# Reshaping a minibinder against a GAF domain

The target is a GAF domain-containing protein from Gammaproteobacteria, possibly represented here by a single domain. Its site includes a helical stretch from Glu94 to Phe99, the strand residue Asp54, and loops bearing Ile49, Gly63, Arg91 and Asp124.

Target sequence: MPFKQLANHQQDLTAELNAIAQQFGLHSLLIMESTPETMIVFAANQQPIYNAGDAGPKSVQPGCHELYCERVVDTQSPLLVADAAADEEWRGNEDLVKFGLGVYYGLPIMHRGEAIGTVCALNDKAFDFAEGEPSAIERLNQLKLRIEQLL

The binder has 92 residues and meets this site with its fourth and fifth helices and the loop between them.

Starting sequence: MSEKLIEFLGLLIYLFKKYGYSDEEIKEAVDFFIEVYKGENKELLEKMLDYFDNGTKEQKSKLYDKNKKNPTFIDLAYIMNKVRYLRDEANQ

Predicted structure:
């Protein structure tokens, strides 16, 4: 299992998530593992919502809305949601409805041609992921590549 | 009408006016909450109002799991999250 290979790096990766969150003032920075039916938090910055080991059901489970990270994995492409509250597609999203986290940017973690997880940020306030040098997008891409090199 | 609902509607009206919502948009939102309070989802709305500032992660998760198929819950949450967001914006 690819995420087992990352276990020895979890502390270092968590420290980097904390650093990115502090640098940009972002609420949540997560590394997520994808399984057929769930998204699982592998690592999270320090914040009150997400802890390592937490899991959310994917939309293949009855009555469950699509998760942001589910879309990233299924499309194997970046996802930017600037304001989920203004988007009918995302109105029932679990993170939005439960916690008001309606701002999202996520990148797929690729292994042998498949998306096995994500590196992502969630925010409760408007945020420009492309602004700055380095931008949050650039920093998240760097983290994604680092993780992929460890696999 | 409950005290928490009155307080919330006051906050909604203030913030929606501050951020440029029309009188019609404000009236629609207010009327929606009042109609919910009169109907089958009254207890749900009361819990959501109780949790608006003081709900734990576990309380919010349980409420979501129970109600995620209920369109009224989704619409209430949408408006309440928007009000919370605008309040945070106003306090910066």
């Amino acid at each position: 299992m690819p995420f087992k290979q990352l276990a020895n790096h979890q502390q270092d990766l968590t420290a980097e998530l904390n650093a990115i969150a502090q640098q940009f003032g972002l609420h949540s920075l997560l590394i997520m593992e994808s399984t057929p039916e769930t998204m699982i938090v592998f690592a999270a910055n320090q914040q009150p919502i997400y802890n390592a080991g937490d899991a959310g059901p994917k939309s293949v489970q009855p009555g469950c809305h699509e998760l942001y990270c589910e879309r990233v994995v299924d499309t194997q492409s970046p996802l930017l949601v600037a304001d989920a509250a203004a988007d009918e597609e995302w109105r029932g999203n679990e993170d939005l409805v439960k916690f008001g986290l309606g701002v999202y940017y996520g990148l797929p973690i690729m292994h042998r041609g498949e998306a096995i997880g994500t590196v992502c940020a969630l925010n409760d306030k408007a945020f420009d992921f492309a602004e700055g040098e380095p931008s949050a997008i650039e920093r998240l891409n760097q983290l994604k590549l680092r993780i992929e090199q460890l696999l | 009408m409950s005290e928490k609902l009155i307080e919330f509607l006051g906050l909604l009206i203030y913030l929606f006016k501050k951020y440029g919502y029309s009188d019609e948009e404000i009236k629609e939102a207010v009327d929606f909450f009042i109609e919910v309070y009169k109907g089958e989802n009254k207890e749900l709305l009361e819990k959501m109002l109780d949790y608006f500032d003081n709900g734990t992660k576990e309380q919010k998760s349980k409420l979501y799991d129970k109600n995620k198929k209920n369109p009224t819950f989704i619409d209430l949450a949408y408006i309440m999250n928007k009000v919370r967001y605008l309040r945070d914006e106003a306090n910066q």

All structures and binding effects described here are computed, not measured in the laboratory. Each step makes swaps in the template, the best design so far, and is judged against it.

## D88E

Against the target, the D88E variant is predicted to perform on par with the template, which is retained. Binder Asp88, in helix 5, lies near the like charge of target Asp124, whereas the longer glutamate grazes target Lys125. Binder Asp65 also loses its unfavorable proximity to target Glu94, but binder Tyr85 stops packing on Lys125, so gains and losses may cancel.

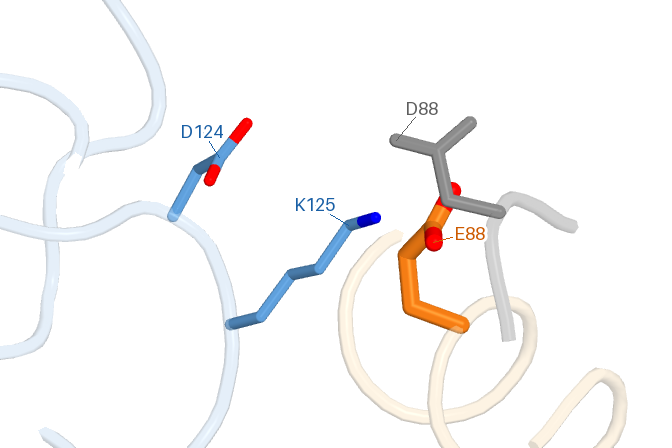
D88E near target Asp124 and Lys125, with the old side chain gray, the new one orange and target residues blue. Dashes in these pictures mark polar contacts in a single prediction; the text counts only contacts that most of the models share.

## Y64E and I74M

With Y64E and I74M, the binder is predicted to underperform the template, and both are dropped. Binder Tyr64, in helix 4, rests against target Glu94, Val97 and Lys98 and hydrogen-bonds to the Gly92 backbone. Binder Ile74, in helix 5, packs on target Arg91 and Gly92. The variant cannot be placed reliably. Replacing a ring with an acid beside Glu94 could be costly, but the swaps cannot be separated.

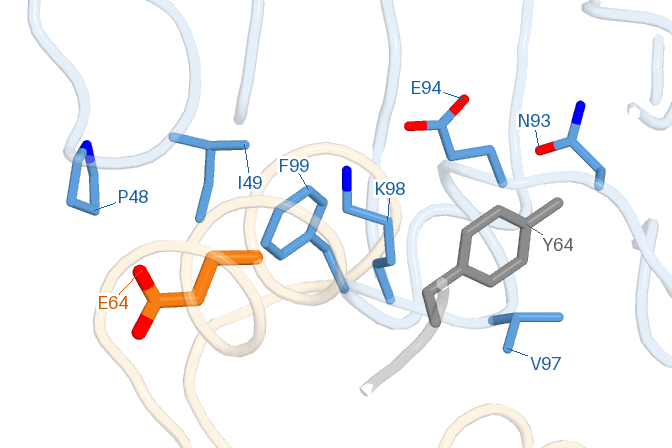
Y64E overlaid on the earlier pose, near target Glu94, Val97 and Lys98.

## S61Y and N81I

Relative to the template, S61Y with N81I seems to disfavor the modelled complex, and neither is kept. Binder Ser61, in helix 4, hydrogen-bonds to target Lys98. Binder Asn81, in helix 5, bonds to the backbone of target Leu96 and touches Gly100. No dependable binding geometry emerges. Tyrosine adds bulk and isoleucine cannot form side-chain hydrogen bonds, so either could be responsible.

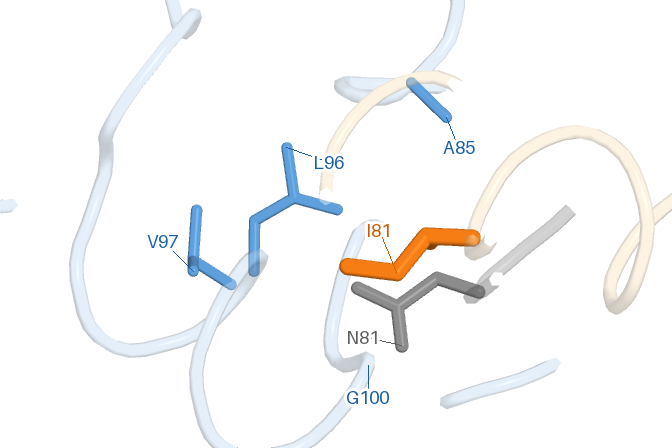
N81I among target Ala85, Leu96, Val97 and Gly100.

## F73N

The F73N variant performs worse than the template in the prediction and is discarded. Binder Phe73, in helix 5, packs on target Val97, while the asparagine variant has an uncertain placement. A small polar amide is probably a poor substitute for a ring against valine's methyl groups.

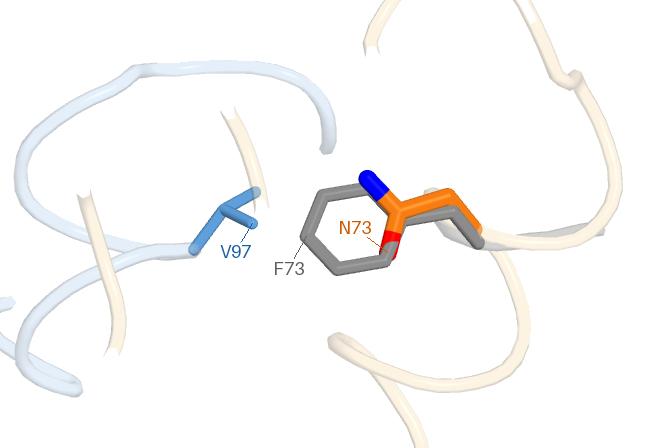
F73N overlaid on the earlier pose, beside target Val97.

## K69H

Carrying K69H, the binder is predicted to outperform the template and takes its place. In the binder's connecting loop, both lysine and histidine pack on target Gly63. A flat ring may suit the exposed backbone of a glycine, although the unchanged contact does not explain the gain.

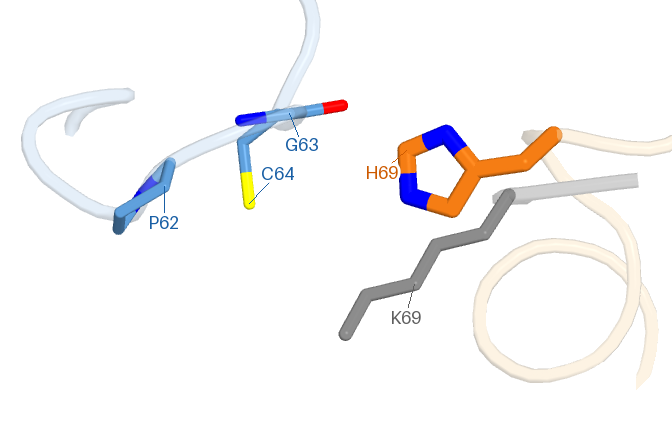
K69H beside target Pro62, Gly63 and Cys64.

## Y78R

Compared with the template, Y78R appears to disfavor the computed complex and is set aside. Binder Tyr78, in helix 5, lies against target Ala85; with arginine, the arrangement of the partners becomes unclear. A flexible, charged chain presumably covers this small nonpolar residue less well than a ring.

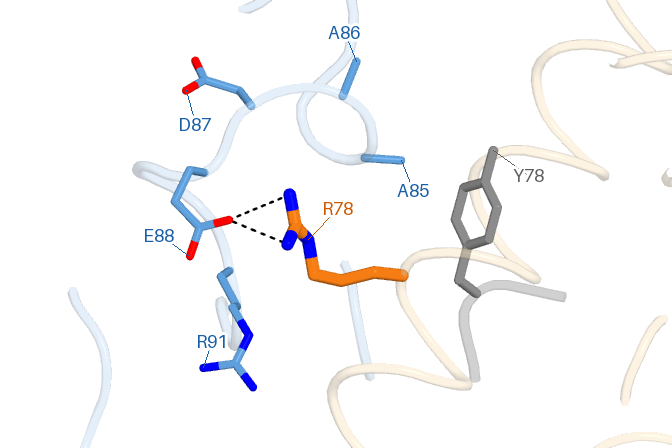
Y78R near target Ala85 and Arg91.

## S61D

The S61D variant is predicted to perform about as well as the template, so serine stays. Binder Ser61 only brushes target Lys98 in this template, whereas aspartate packs on it and forms a salt bridge. However, binder Lys57 loses its bonds to the target's Asp54 and Ile49 backbone. One ion pair appears to be traded for another.

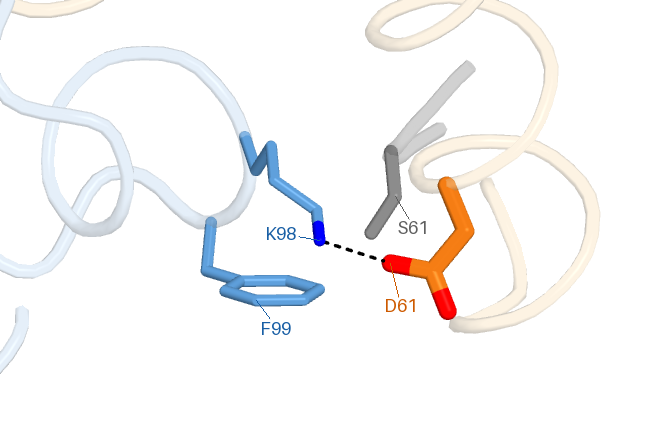
S61D beside target Lys98 and Phe99.

## K57L

With K57L, the modelled binder underperforms the template, and lysine is retained. Binder Lys57, in helix 4, packs on target Ile49 and Phe99, hydrogen-bonds to the Ile49 backbone and forms a salt bridge with Asp54. The leucine variant has no trustworthy pose, suggesting that nonpolar bulk cannot replace the charged tip.

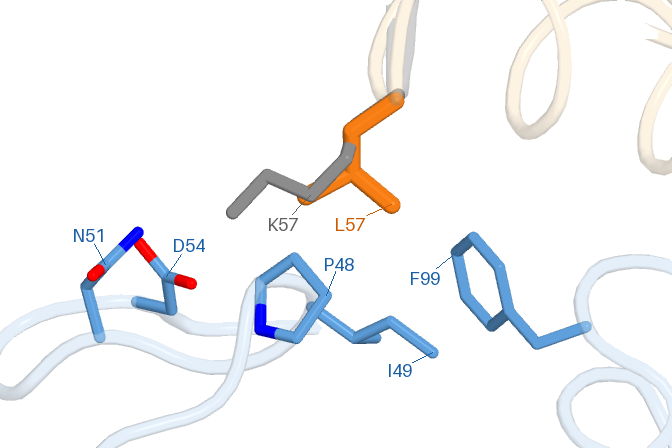
K57L overlaid on the earlier pose, near target Ile49, Asp54 and Phe99.

## G55P and K60I

Relative to the template, G55P with K60I seems to strongly favor the predicted complex, and the pair is carried forward. Binder position 55, in a loop, makes no lasting target contact as either residue, though proline may stiffen the approach to helix 4. Within that helix, Lys60 packs on target Phe99, while isoleucine packs on both Phe99 and Lys98, plausibly benefiting from shedding a positive charge beside the latter.

Elsewhere, binder Lys68 gains a hydrogen bond to the target's Gly63 backbone. Binder Tyr85 gains one to the Phe99 backbone and packs on target His27, while binder Lys57 leaves Phe99. Neither swap can be credited alone.

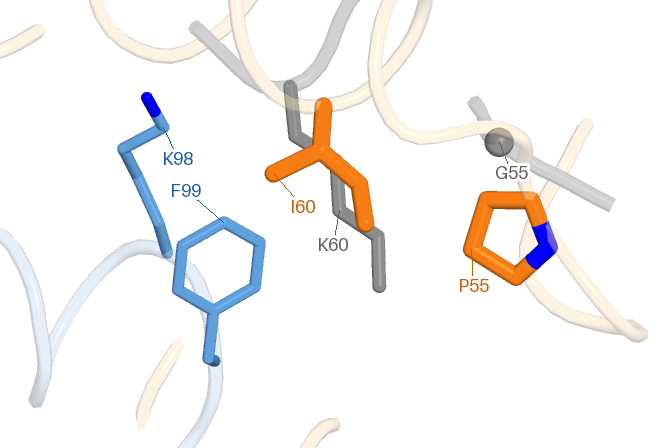
The K60I and G55P variant, with target Lys98 and Phe99.

## K57Q

Against the target, the K57Q variant is predicted to perform far worse than the template and is rejected. Binder Lys57 still engages target Ile49 and Asp54 in the template, but the variant cannot be positioned with confidence. Glutamine can donate hydrogen bonds yet, like leucine, is neutral, which points to the importance of positive charge.

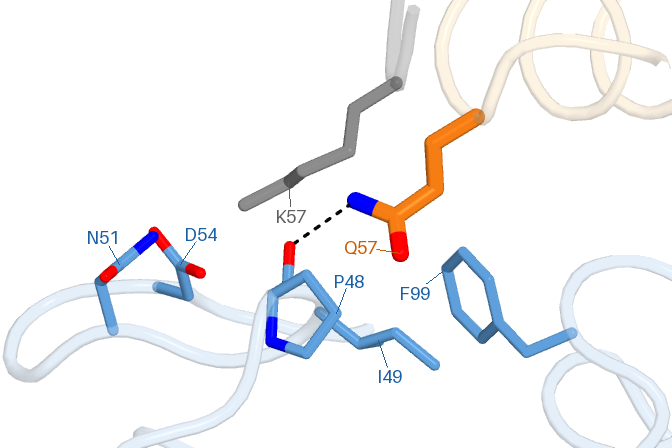
K57Q near target Ile49, Asn51 and Asp54.

## A77G

Bearing A77G, the binder falls far below the template in the prediction, so alanine remains. Binder Ala77 lightly touches target Val97, and glycine makes no consistent contact. So small a loss hardly explains the outcome; glycine may also destabilize helix 5.

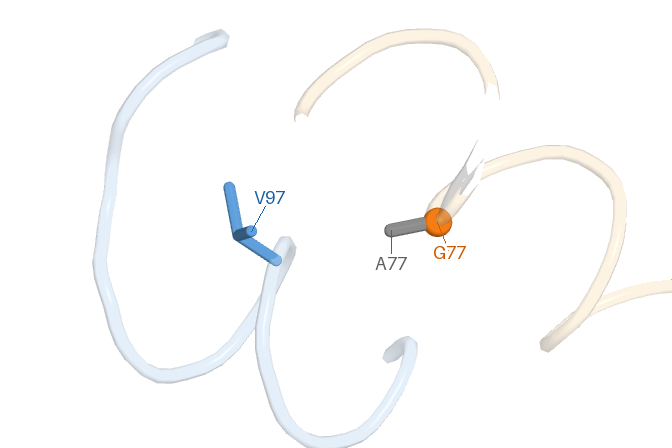
A77G opposite target Val97.

## Y64R

Compared with the template, Y64R seems to strongly disfavor the modelled complex and is not adopted. Binder Tyr64 packs across target Glu94, Val97 and Lys98, and no convincing pose is found with arginine. Although arginine could in principle pair with Glu94, this surface apparently prefers a ring.

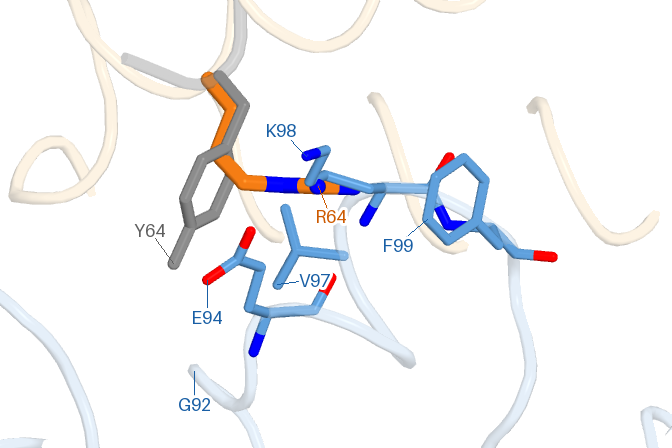
Y64R overlaid on the earlier pose, near target Glu94, Val97 and Lys98.

## F73L and E89N

The variant with F73L and E89N is expected to perform far worse than the template, and both are dropped. In helix 5, binder Phe73 covers target Val97 and binder Glu89 forms a salt bridge with target Lys125. The variant's placement is unresolved. A smaller nonpolar side chain, the lost charge, or both could account for the decline.

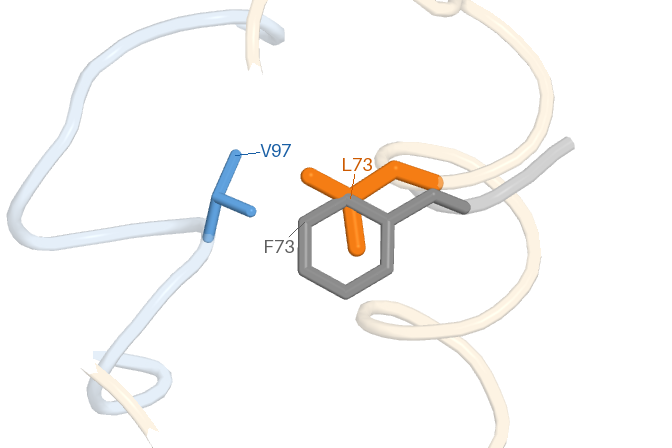
F73L beside target Val97.

## Y64Q

With Y64Q, the binder is predicted to underperform the template by a wide margin, and tyrosine stays. The ring's packing on target Glu94, Val97 and Lys98 again gives way to an uncertain pose. Acidic (in a paired swap), basic and neutral replacements all fare poorly, implicating the lost aromatic surface more than charge.

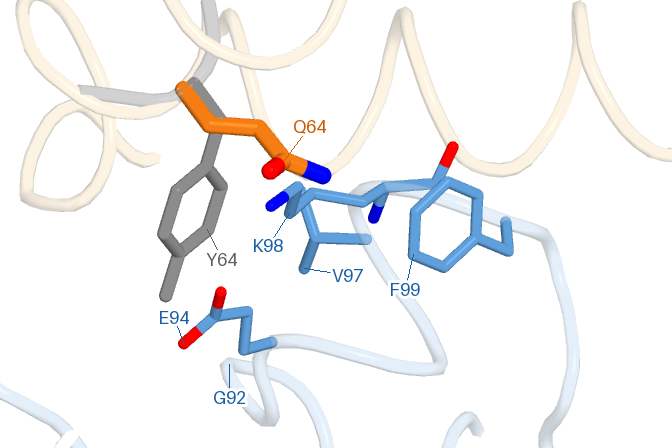
Y64Q overlaid on the earlier pose, near target Glu94, Val97 and Lys98.

## D88E on the current template

Relative to the template, D88E seems to favor the predicted complex and is kept. Neither aspartate nor glutamate holds a steady target contact here, and binder Tyr85 loses its packing on target His27, so the contacts do not explain the gain. Glutamate's greater helix propensity might contribute, but the earlier tie suggests that any benefit depends on context.

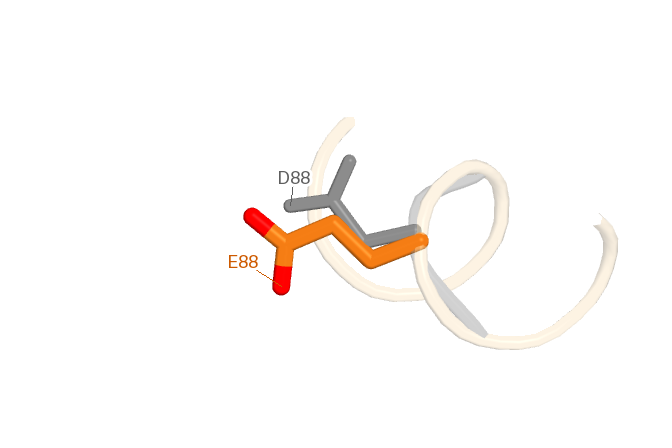
D88E, with no target residue near enough to be drawn.

## What the target asks of a binder

The best design combines G55P, K60I, K69H and D88E. It is predicted to bind far better than the starting design, with a confidently modelled interface.

Final sequence: MSEKLIEFLGLLIYLFKKYGYSDEEIKEAVDFFIEVYKGENKELLEKMLDYFDNPTKEQISKLYDKNKHNPTFIDLAYIMNKVRYLREEANQ

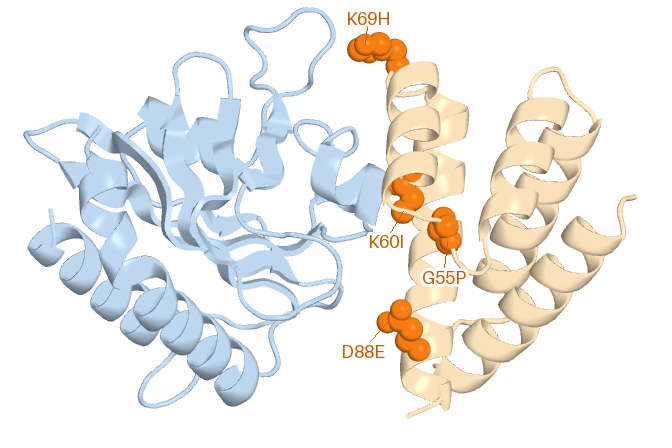
The final complex, with the target pale blue, the binder pale orange and the changed side chains as orange spheres.

The predictions favor nonpolar coverage of target Val97 by the binder's aromatic Tyr64 and Phe73, together with Ile74 and the small Ala77. They also favor binder Tyr78 against target Ala85, and Ile60, adopted alongside Pro55, against target Lys98 and Phe99.

Polar contacts surround this core. Binder position 57 appears to need a positive charge for target Asp54, while position 61 accepts serine or aspartate opposite target Lys98. In the final model, binder Asp75 pairs with target Arg91, binder Lys68 and His69 hydrogen-bond to the target's Gly63 backbone, and binder Asn81 and Tyr85 bond to the backbone of target Val97 and Phe99, respectively.

The predictions argue against neutralizing binder Lys57, placing glycine at position 77, or exchanging the rings at 64, 73 and 78 for polar or charged side chains.